# Designing a minibinder against a Bacillota N-acetyltransferase

The target is an N-acetyltransferase from Bacillota, possibly a single domain of the protein. The site combines an exposed helix, the loop after it, and a neighbouring patch rich in aromatic residues.

Target sequence: MFFKRITDVSDPTYHEGIKLYRISFPDHEQREASSQTQILQDDEYHFNAIYDEDIFVGLILYWENDRFIYIEHFCILPDMRNKQYGQKTLALLREQNKTLILEIDPPDDDISKRRKGFYERCGFTENLFAHIHPPYHKENEGHRLILMTSPKRISQDTFDAFVQYLNNNVMKNAF

Starting binder, 67 residues: MEFTEEQIEELLKMAEENPDAKEYIEANGSIFIGFDYKDENGDEYRVVLYYENGKWDADVAKVEPQF

A model of the two together, with the target as the first chain:
């Protein structure tokens, strides 16, 4: 399996990726089109199409700096689910030997508990920091999420750096 | 997934009638309209209509866990 990094909106693979992006997440988790276009030009932002040989299977969209990788959006094509592509993708990303950071909904129902269990099996651990993700749209409020990290829990210093990066880099000009 | 012209028109009408439908305009001029709906069985679906190359098309997916 491999990632194809897309850096240009004119790439035909970007258009296919955006179709999957739009169907994969609720509106309040989706970045505005103008902001999505802008961040493609950021050297730290990776818009990756996931391939199994010649087969497009999903997207993994992440930010990378010298301290960590923040997985912002991760999805698999509906027809490619239950084939362990999610597990294989995270294993491939873990080979970079960097701290991986992602967020999940609080595990308050069966769906959110299953998602937490999936990430735990992939080597992620829940962190107990109180965390609110900023809104993607002017009309929305921020929402509480649970931080999960690989291969281990992060320090307070790393969490503070992540919150600064999220607010000042990832969500800069979101709207 | 392929939809007939009649099915696309029905989905466009559903989008016009849905106050929560959201429009995204891409840099290349493509238009996306997204909304969710529940069917009579309570199953939730996400619809994305897109206009490109002079015509509308659609994707529809059941809202369910990916993993």
């Amino acid at each position: 399996m491999f990632f194809k990094r897309i850096t240009d909106v004119s790439d035909p693979t970007y258009h296919e990726g955006i179709k999957l992006y739009r169907i994969s997440f609720p509106d309040h988790e989706q970045r505005e089109a103008s902001s999505q276009t802008q961040i493609l030009q950021d050297d730290e932002y990776h818009f990756n199409a996931i391939y199994d040989e010649d087969i497009f299977v999903g997207l993994i969209l992440y930010w990378e700096n010298d301290r960590f990788i923040y997985i912002e959006h991760f999805c698999i094509l509906p027809d490619m689910r239950n084939k362990q592509y999610g597990q294989k993708t995270l294993a491939l990303l873990r080979e970079q030997n960097k701290t991986l950071i992602l967020e999940i909904d609080p595990p308050d129902d069966d769906i959110s508990k299953r998602r937490k269990g999936f990430y735990e099996r992939c080597g992620f651990t829940e962190n107990l920091f109180a965390h609110i993700h900023p809104p993607y749209h002017k009309e929305n409020e921020g929402h509480r999420l649970i931080l999960m990290t690989s291969p281990k829990r992060i320090s307070q210093d790393t969490f503070d750096a992540f919150v600064q990066y999220l607010n000042n880099n990832v969500m800069k000009n979101a709207f | 997934m392929e939809f007939t012209e009649e099915q696309i028109e029905e989905l466009l009408k559903m989008a016009e009638e849905n106050p929560d439908a959201k429009e995204y305009i891409e840099a290349n001029g493509s238009i996306f309209i997204g909304f969710d709906y529940k069917d009579e069985n309570g199953d939730e679906y996400r619809v994305v209509l897109y206009y490109e190359n002079g015509k509308w098309d659609a994707d529809v997916a059941k809202v369910e866990p990916q993993f």

Every structure and binding effect described here is computed, not measured.

The binder's strands lie against the target helix carrying H15, I18, K19, R22 and I23, while its C-terminal tail reaches target F74, I76 and F118. Swaps always refer to the binder. Each mutant is built on and compared with the reference, meaning the best design so far.

## The edges of the sheet

With A27P+A61V, the modelled interface improves. Binder A27 only grazes target V9 and T37, whereas proline packs against both. On strand 4, valine keeps the alanine's contact with target I23. Slightly bulkier nonpolar side chains plausibly fill these edges better, though the two cannot be credited separately. This mutant becomes the reference.

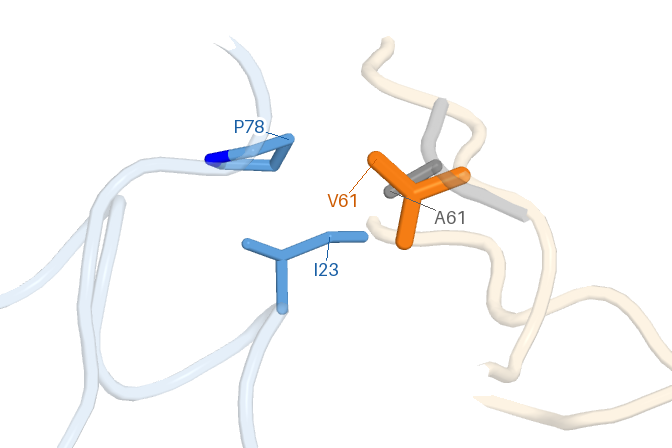
A61V beside target I23 and P78, with the old side chain gray, the new one orange and target residues blue. Throughout, dashed lines are the polar contacts of just the one model drawn; the discussion ignores those that don't recur across predictions.

E23I+V63I is superior by the score. Binder position 23, on strand 1, has no lasting target contact before or after, and the new I63 in the tail just brushes target I111. Binder V61 now also reaches target P78, while binder K22 loses target H137. These small shifts do not clearly explain the gain. Both swaps carry forward.

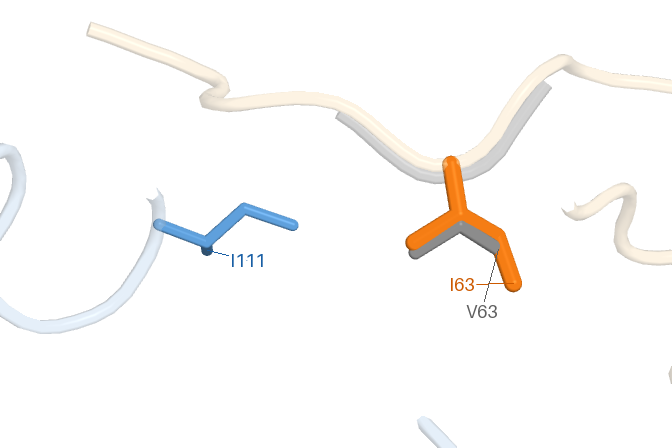
V63I next to target I111.

## The tail and the helix face

N28R+I63V+Q66N is less likely to bind, by the model. The loop arginine gains a hydrogen bond to the backbone of target S10, but V63 no longer touches target I111. Binder Q66 hydrogen-bonds to the backbone of target S24 and I76 and packs on C75 and R81. The shorter asparagine loses R81 and bonds to I76 through its own backbone. Binder F67 also slips off target F74 and G86, so a displaced tail may be the cost.

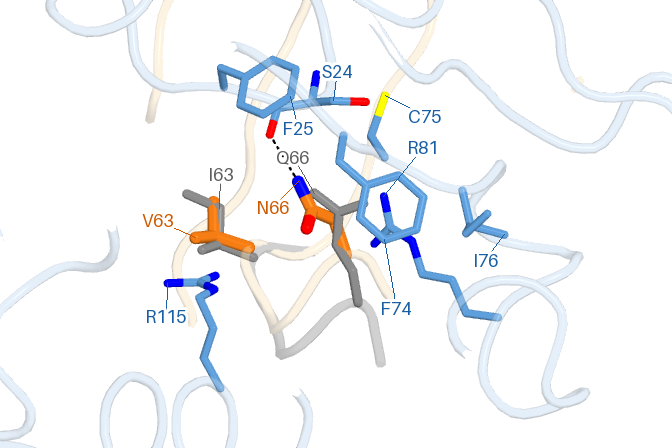
Q66N and I63V, with target S24, F74, C75, I76 and R81.

For E26Q+R46K+Q66K, the modelled interface deteriorates sharply. No reliable pose emerges, so only the old contacts offer clues. Binder E26, on strand 1, forms a salt bridge with target R22, which neutral glutamine cannot do. Binder R46, on strand 3, hydrogen-bonds to the backbone of target I23 and F25, and lysine lacks its broad guanidinium group. Either change, or the added charge at 66, could be responsible.

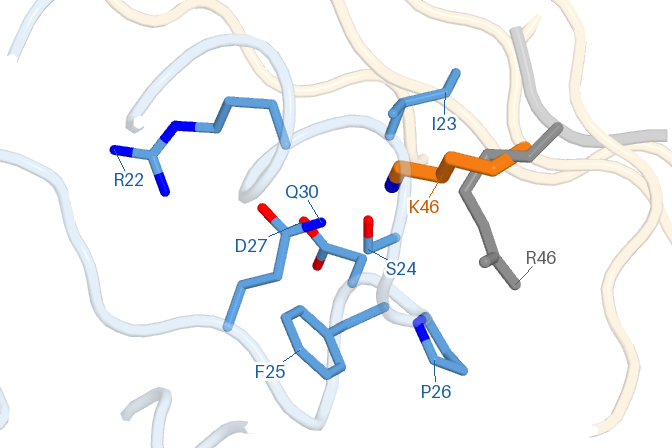
R46K beside the target stretch from R22 to D27.

E26L+P65G is far inferior by the score. Leucine packs on target H15 and I18 but forfeits the R22 salt bridge. In the tail, binder P65 rests on target I111 and R114, whereas glycine makes a backbone hydrogen bond to R81 instead. Binder Q66 also leaves target C75 and I76. The lost charge pair and a more flexible tail are both plausible causes.

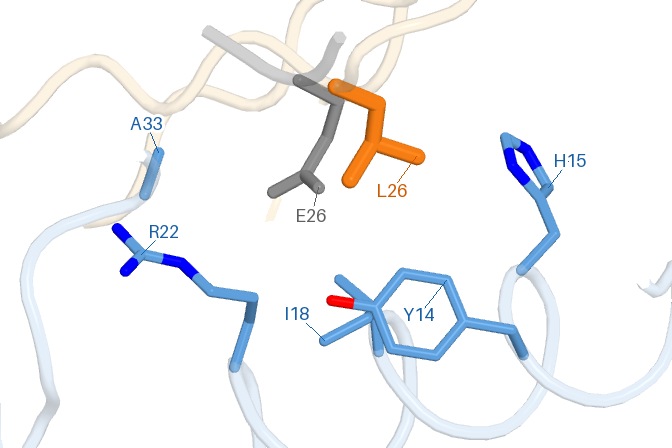
E26L with target H15, I18 and R22.

The model rates N28D+E52D+V61T less likely to bind. Binder position 28 remains at the fringe of target H15. On strand 3, aspartate at 52 keeps the hydrogen bond to H15 but loses the packing there and the salt bridge to target K19, probably for lack of reach. Threonine at 61, similar to valine in shape but more polar, holds target I23 and loses P78.

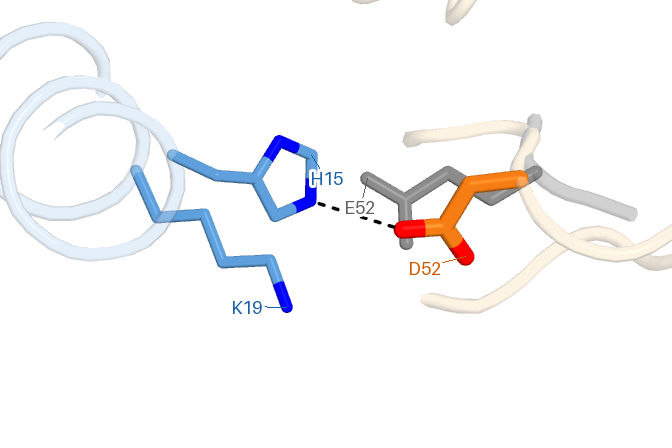
E52D facing target H15 and K19.

## Strand 3 and the aromatic patch

R46P+Q66E is inferior by the score. Proline makes none of the arginine's contacts with target I23, F25 and P26, and it generally suits strands poorly. Glutamate at 66 leaves the glutamine's partners, forming a salt bridge with target R115, a hydrogen bond to Y119, and packing on F74 and Y119. These attractive new contacts apparently fail to offset the losses.

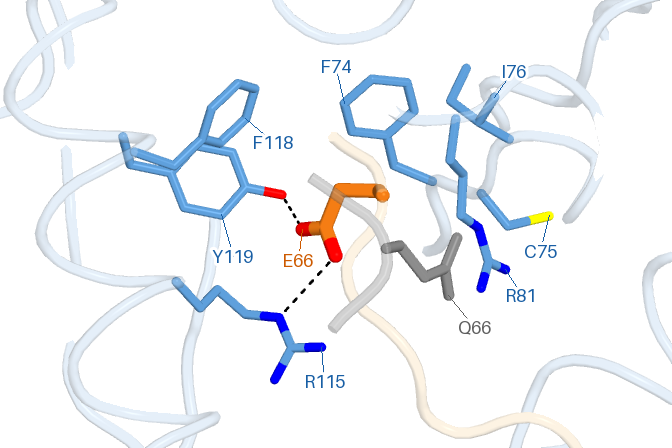
Q66E among target F74, I76, R81, R115 and Y119.

R46L+V48I makes the modelled interface deteriorate severely, leaving no dependable pose. Leucine cannot supply the arginine's hydrogen bonds to the target backbone. Binder V48 already sits against target R22 and I23, so isoleucine might crowd the helix, but its effect is not isolated.

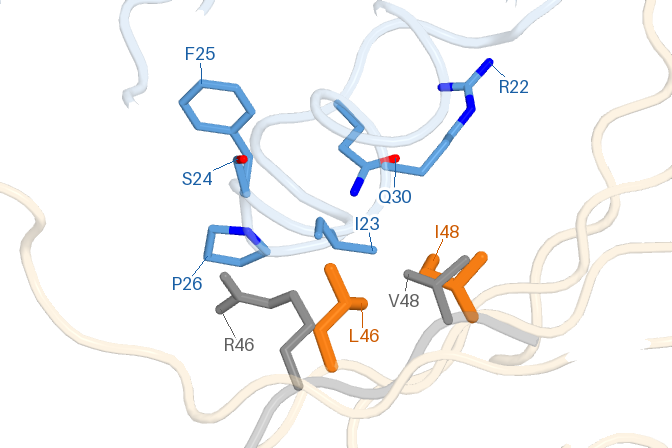
R46L and V48I with target R22, I23, F25 and P26.

E26K+E64L+F67Y is much less likely to bind, by the model, and cannot be placed with confidence. Lysine at 26 would face target R22 with a like charge. Binder E64 has only glancing contact with target R81 and I111. Binder F67 nestles among target F74, I76, G86 and F118, where an added hydroxyl may lack room or a polar partner.

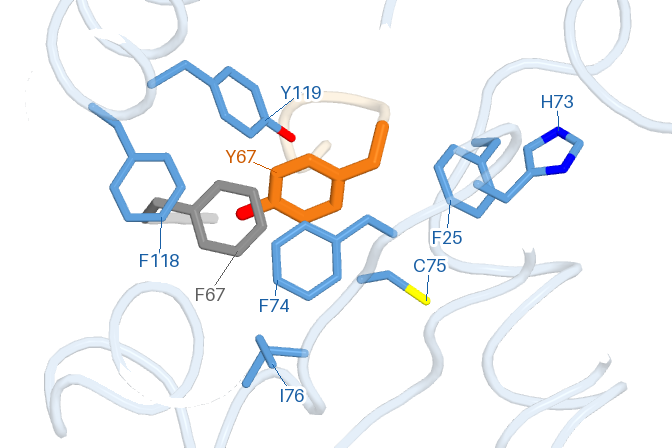
F67Y laid onto the earlier design's pose, near target F74, I76 and F118.

## Across the sheet face

By the score, E26V+Y50W+V61M is greatly inferior. Again the model finds no convincing pose. Valine removes the acid that pairs with target R22. The other swaps enlarge residues that already touch the target, Y50 at target K19 and V61 at target I23 and P78, so crowding is also possible.

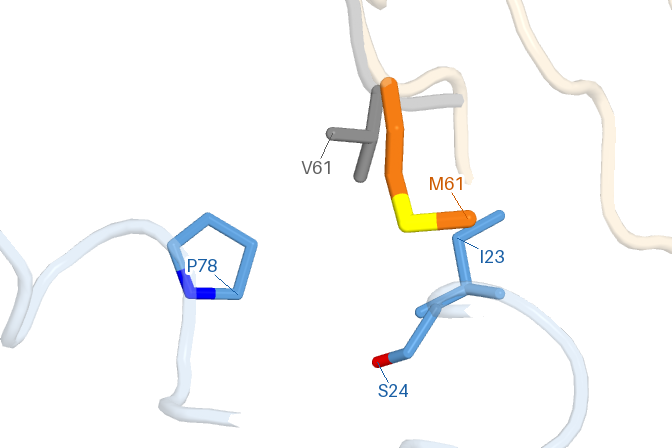
V61M laid onto the earlier design's pose, beside target I23 and P78.

The modelled interface deteriorates substantially with F32Y+D59V+Q66V. On strand 2, tyrosine keeps the phenylalanine's packing on target I18, K19 and R22 but drops H15. Valine at 59 packs more fully on target I23 than aspartate does. Valine at 66 has no polar group, loses the hydrogen bonds to target S24 and I76, and retains only R81. That is the most visible loss, though the new hydroxyl at 32 could also matter.

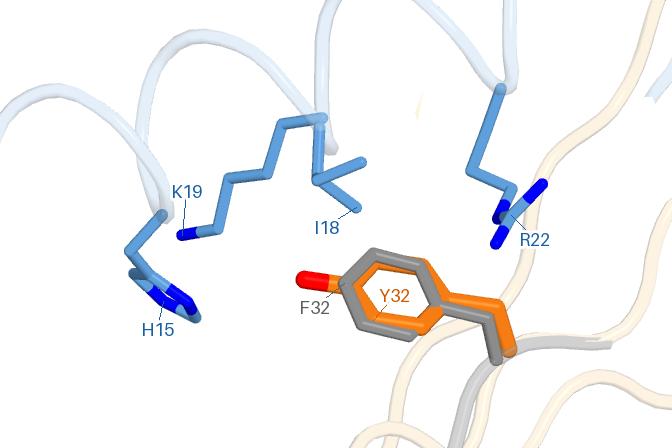
F32Y against target H15, I18, K19 and R22.

Y50L+E52F+Q66H comes out less likely to bind in the model. Leucine at 50 keeps target K19 and adds H15. Phenylalanine at 52 also packs on H15, but gives up the glutamate's hydrogen bond and its salt bridge to K19. Histidine at 66 keeps only target R81. Nonpolar packing seems a poor exchange for these polar contacts.

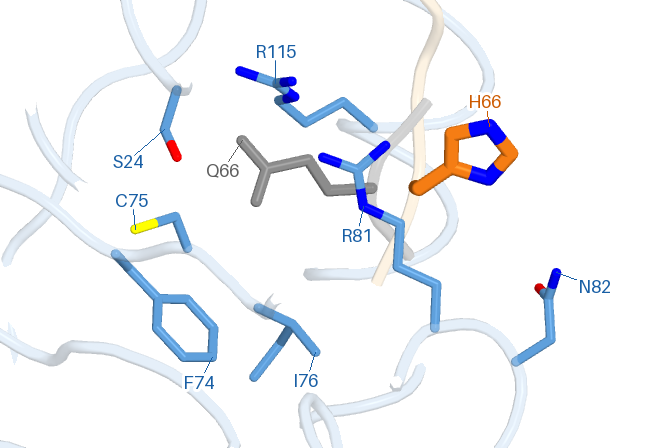
Q66H with target S24, C75, I76 and R81.

## Around the target loop at P26 and D27

E2K+D36N+Y37F is superior by the score. Binder positions 2 and 37 stay clear of the target, and N36 on strand 2 merely skims target P26. The larger change is at binder R46, which gives up packing on target F25 and P26, moves a backbone hydrogen bond from I23 to R22, and gains a salt bridge to D27. Binder K22 also regains target H137. Removing the acid at 36 may free the arginine to pair with the target, but no mutant tests that alone. All three swaps enter the reference.

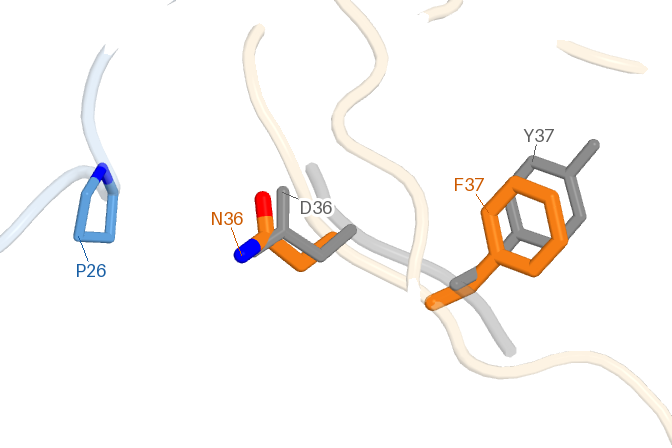
D36N and Y37F, with target P26.

F35H+R46Y+I63V proves far inferior by the score. Histidine at 35 loses a faint contact with target D27, while position 63 still grazes target I111. Tyrosine at 46 packs along target I23, S24, F25 and P26, yet makes neither the backbone hydrogen bonds nor the D27 salt bridge. This suggests that covering the loop is not enough.

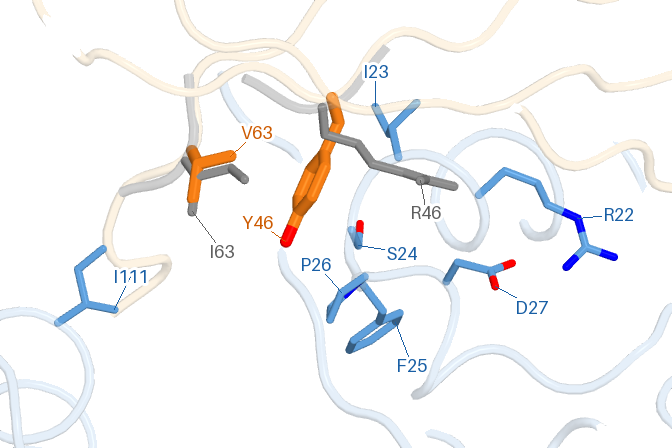
R46Y and I63V, with target R22 through D27 and I111.

P27N+R46E is far less likely to bind, by the model, which yields no trustworthy pose. Asparagine replaces the proline ring that packs on target V9 and T37. Glutamate at 46 would put a negative charge near target D27 and backbone carbonyls, where repulsion is expected.

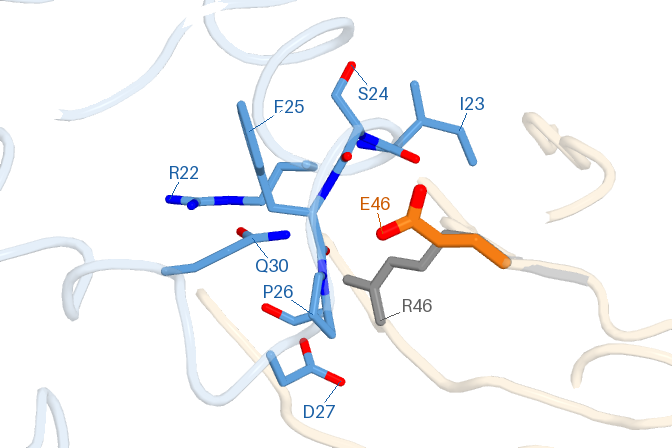
R46E laid onto the earlier design's pose, near target R22, F25 and D27.

V47L+D59E leaves the modelled interface essentially unchanged. Leucine at 47 grazes target I23 just as valine does, and glutamate at 59 packs on it like aspartate. Both positions seem to tolerate these conservative swaps, and the reference stays as it is.

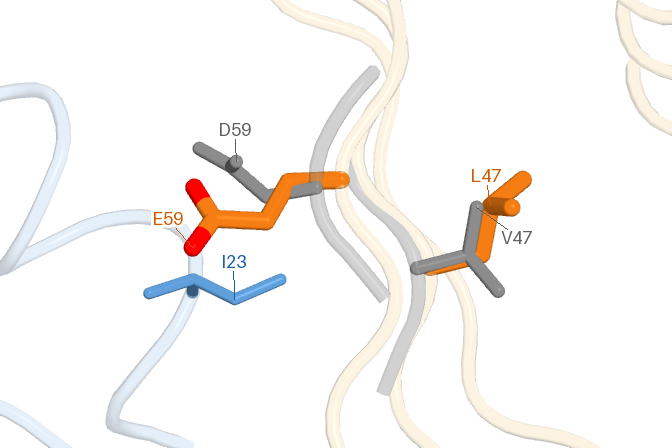
D59E and V47L beside target I23.

## The whole interface

The best design is the starting binder with E2K+E23I+A27P+D36N+Y37F+A61V+V63I. It is far superior to the start by the score, and its interface is predicted with confidence.

Final sequence: MKFTEEQIEELLKMAEENPDAKIYIEPNGSIFIGFNFKDENGDEYRVVLYYENGKWDADVVKIEPQF

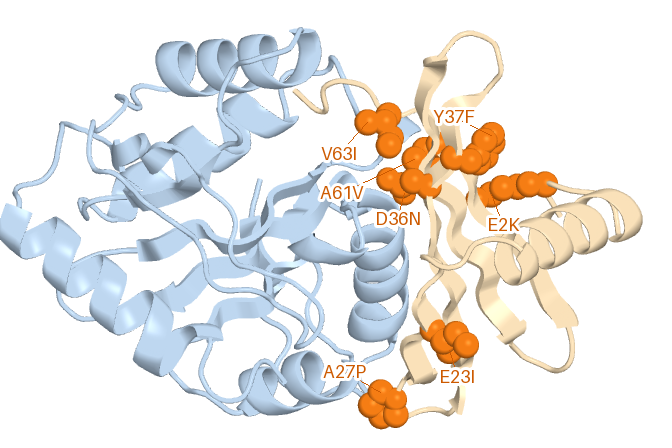
The final complex, with the target pale blue, the binder pale orange and side chains that differ from the start as orange spheres.

Since every mutant combines swaps, preferences at single positions are inferences.

Along the helix, the predictions favor a nonpolar core bordered by complementary charges. Binder F32 and V48 cover target I18, K19, R22 and I23, with Y50 resting on K19. Binder E26 pairs with target R22, and the long E52 reaches target H15 and K19. Every mutant that replaces E26 fares much worse. At the edges, compact nonpolar residues are favored: binder P27 against target V9 and T37, and V61 against target I23 and P78.

At the loop after the helix, the predictions favor arginine at binder position 46, bonding to the target backbone and to D27. No mutant that replaces it matches its reference, even with lysine. Binder Y24 also hydrogen-bonds to target D27, and binder K22 pairs with target E139, though neither is varied.

In the tail, the favored arrangement is P65 on target I111 and R114, Q66 bridging the backbone of target S24 and I76, and F67 in the aromatic patch. Overall, the predictions argue against removing or reversing the paired charges, shortening the acid at 52, loosening the tail, or trading hydrogen bonds to the target backbone for extra bulk.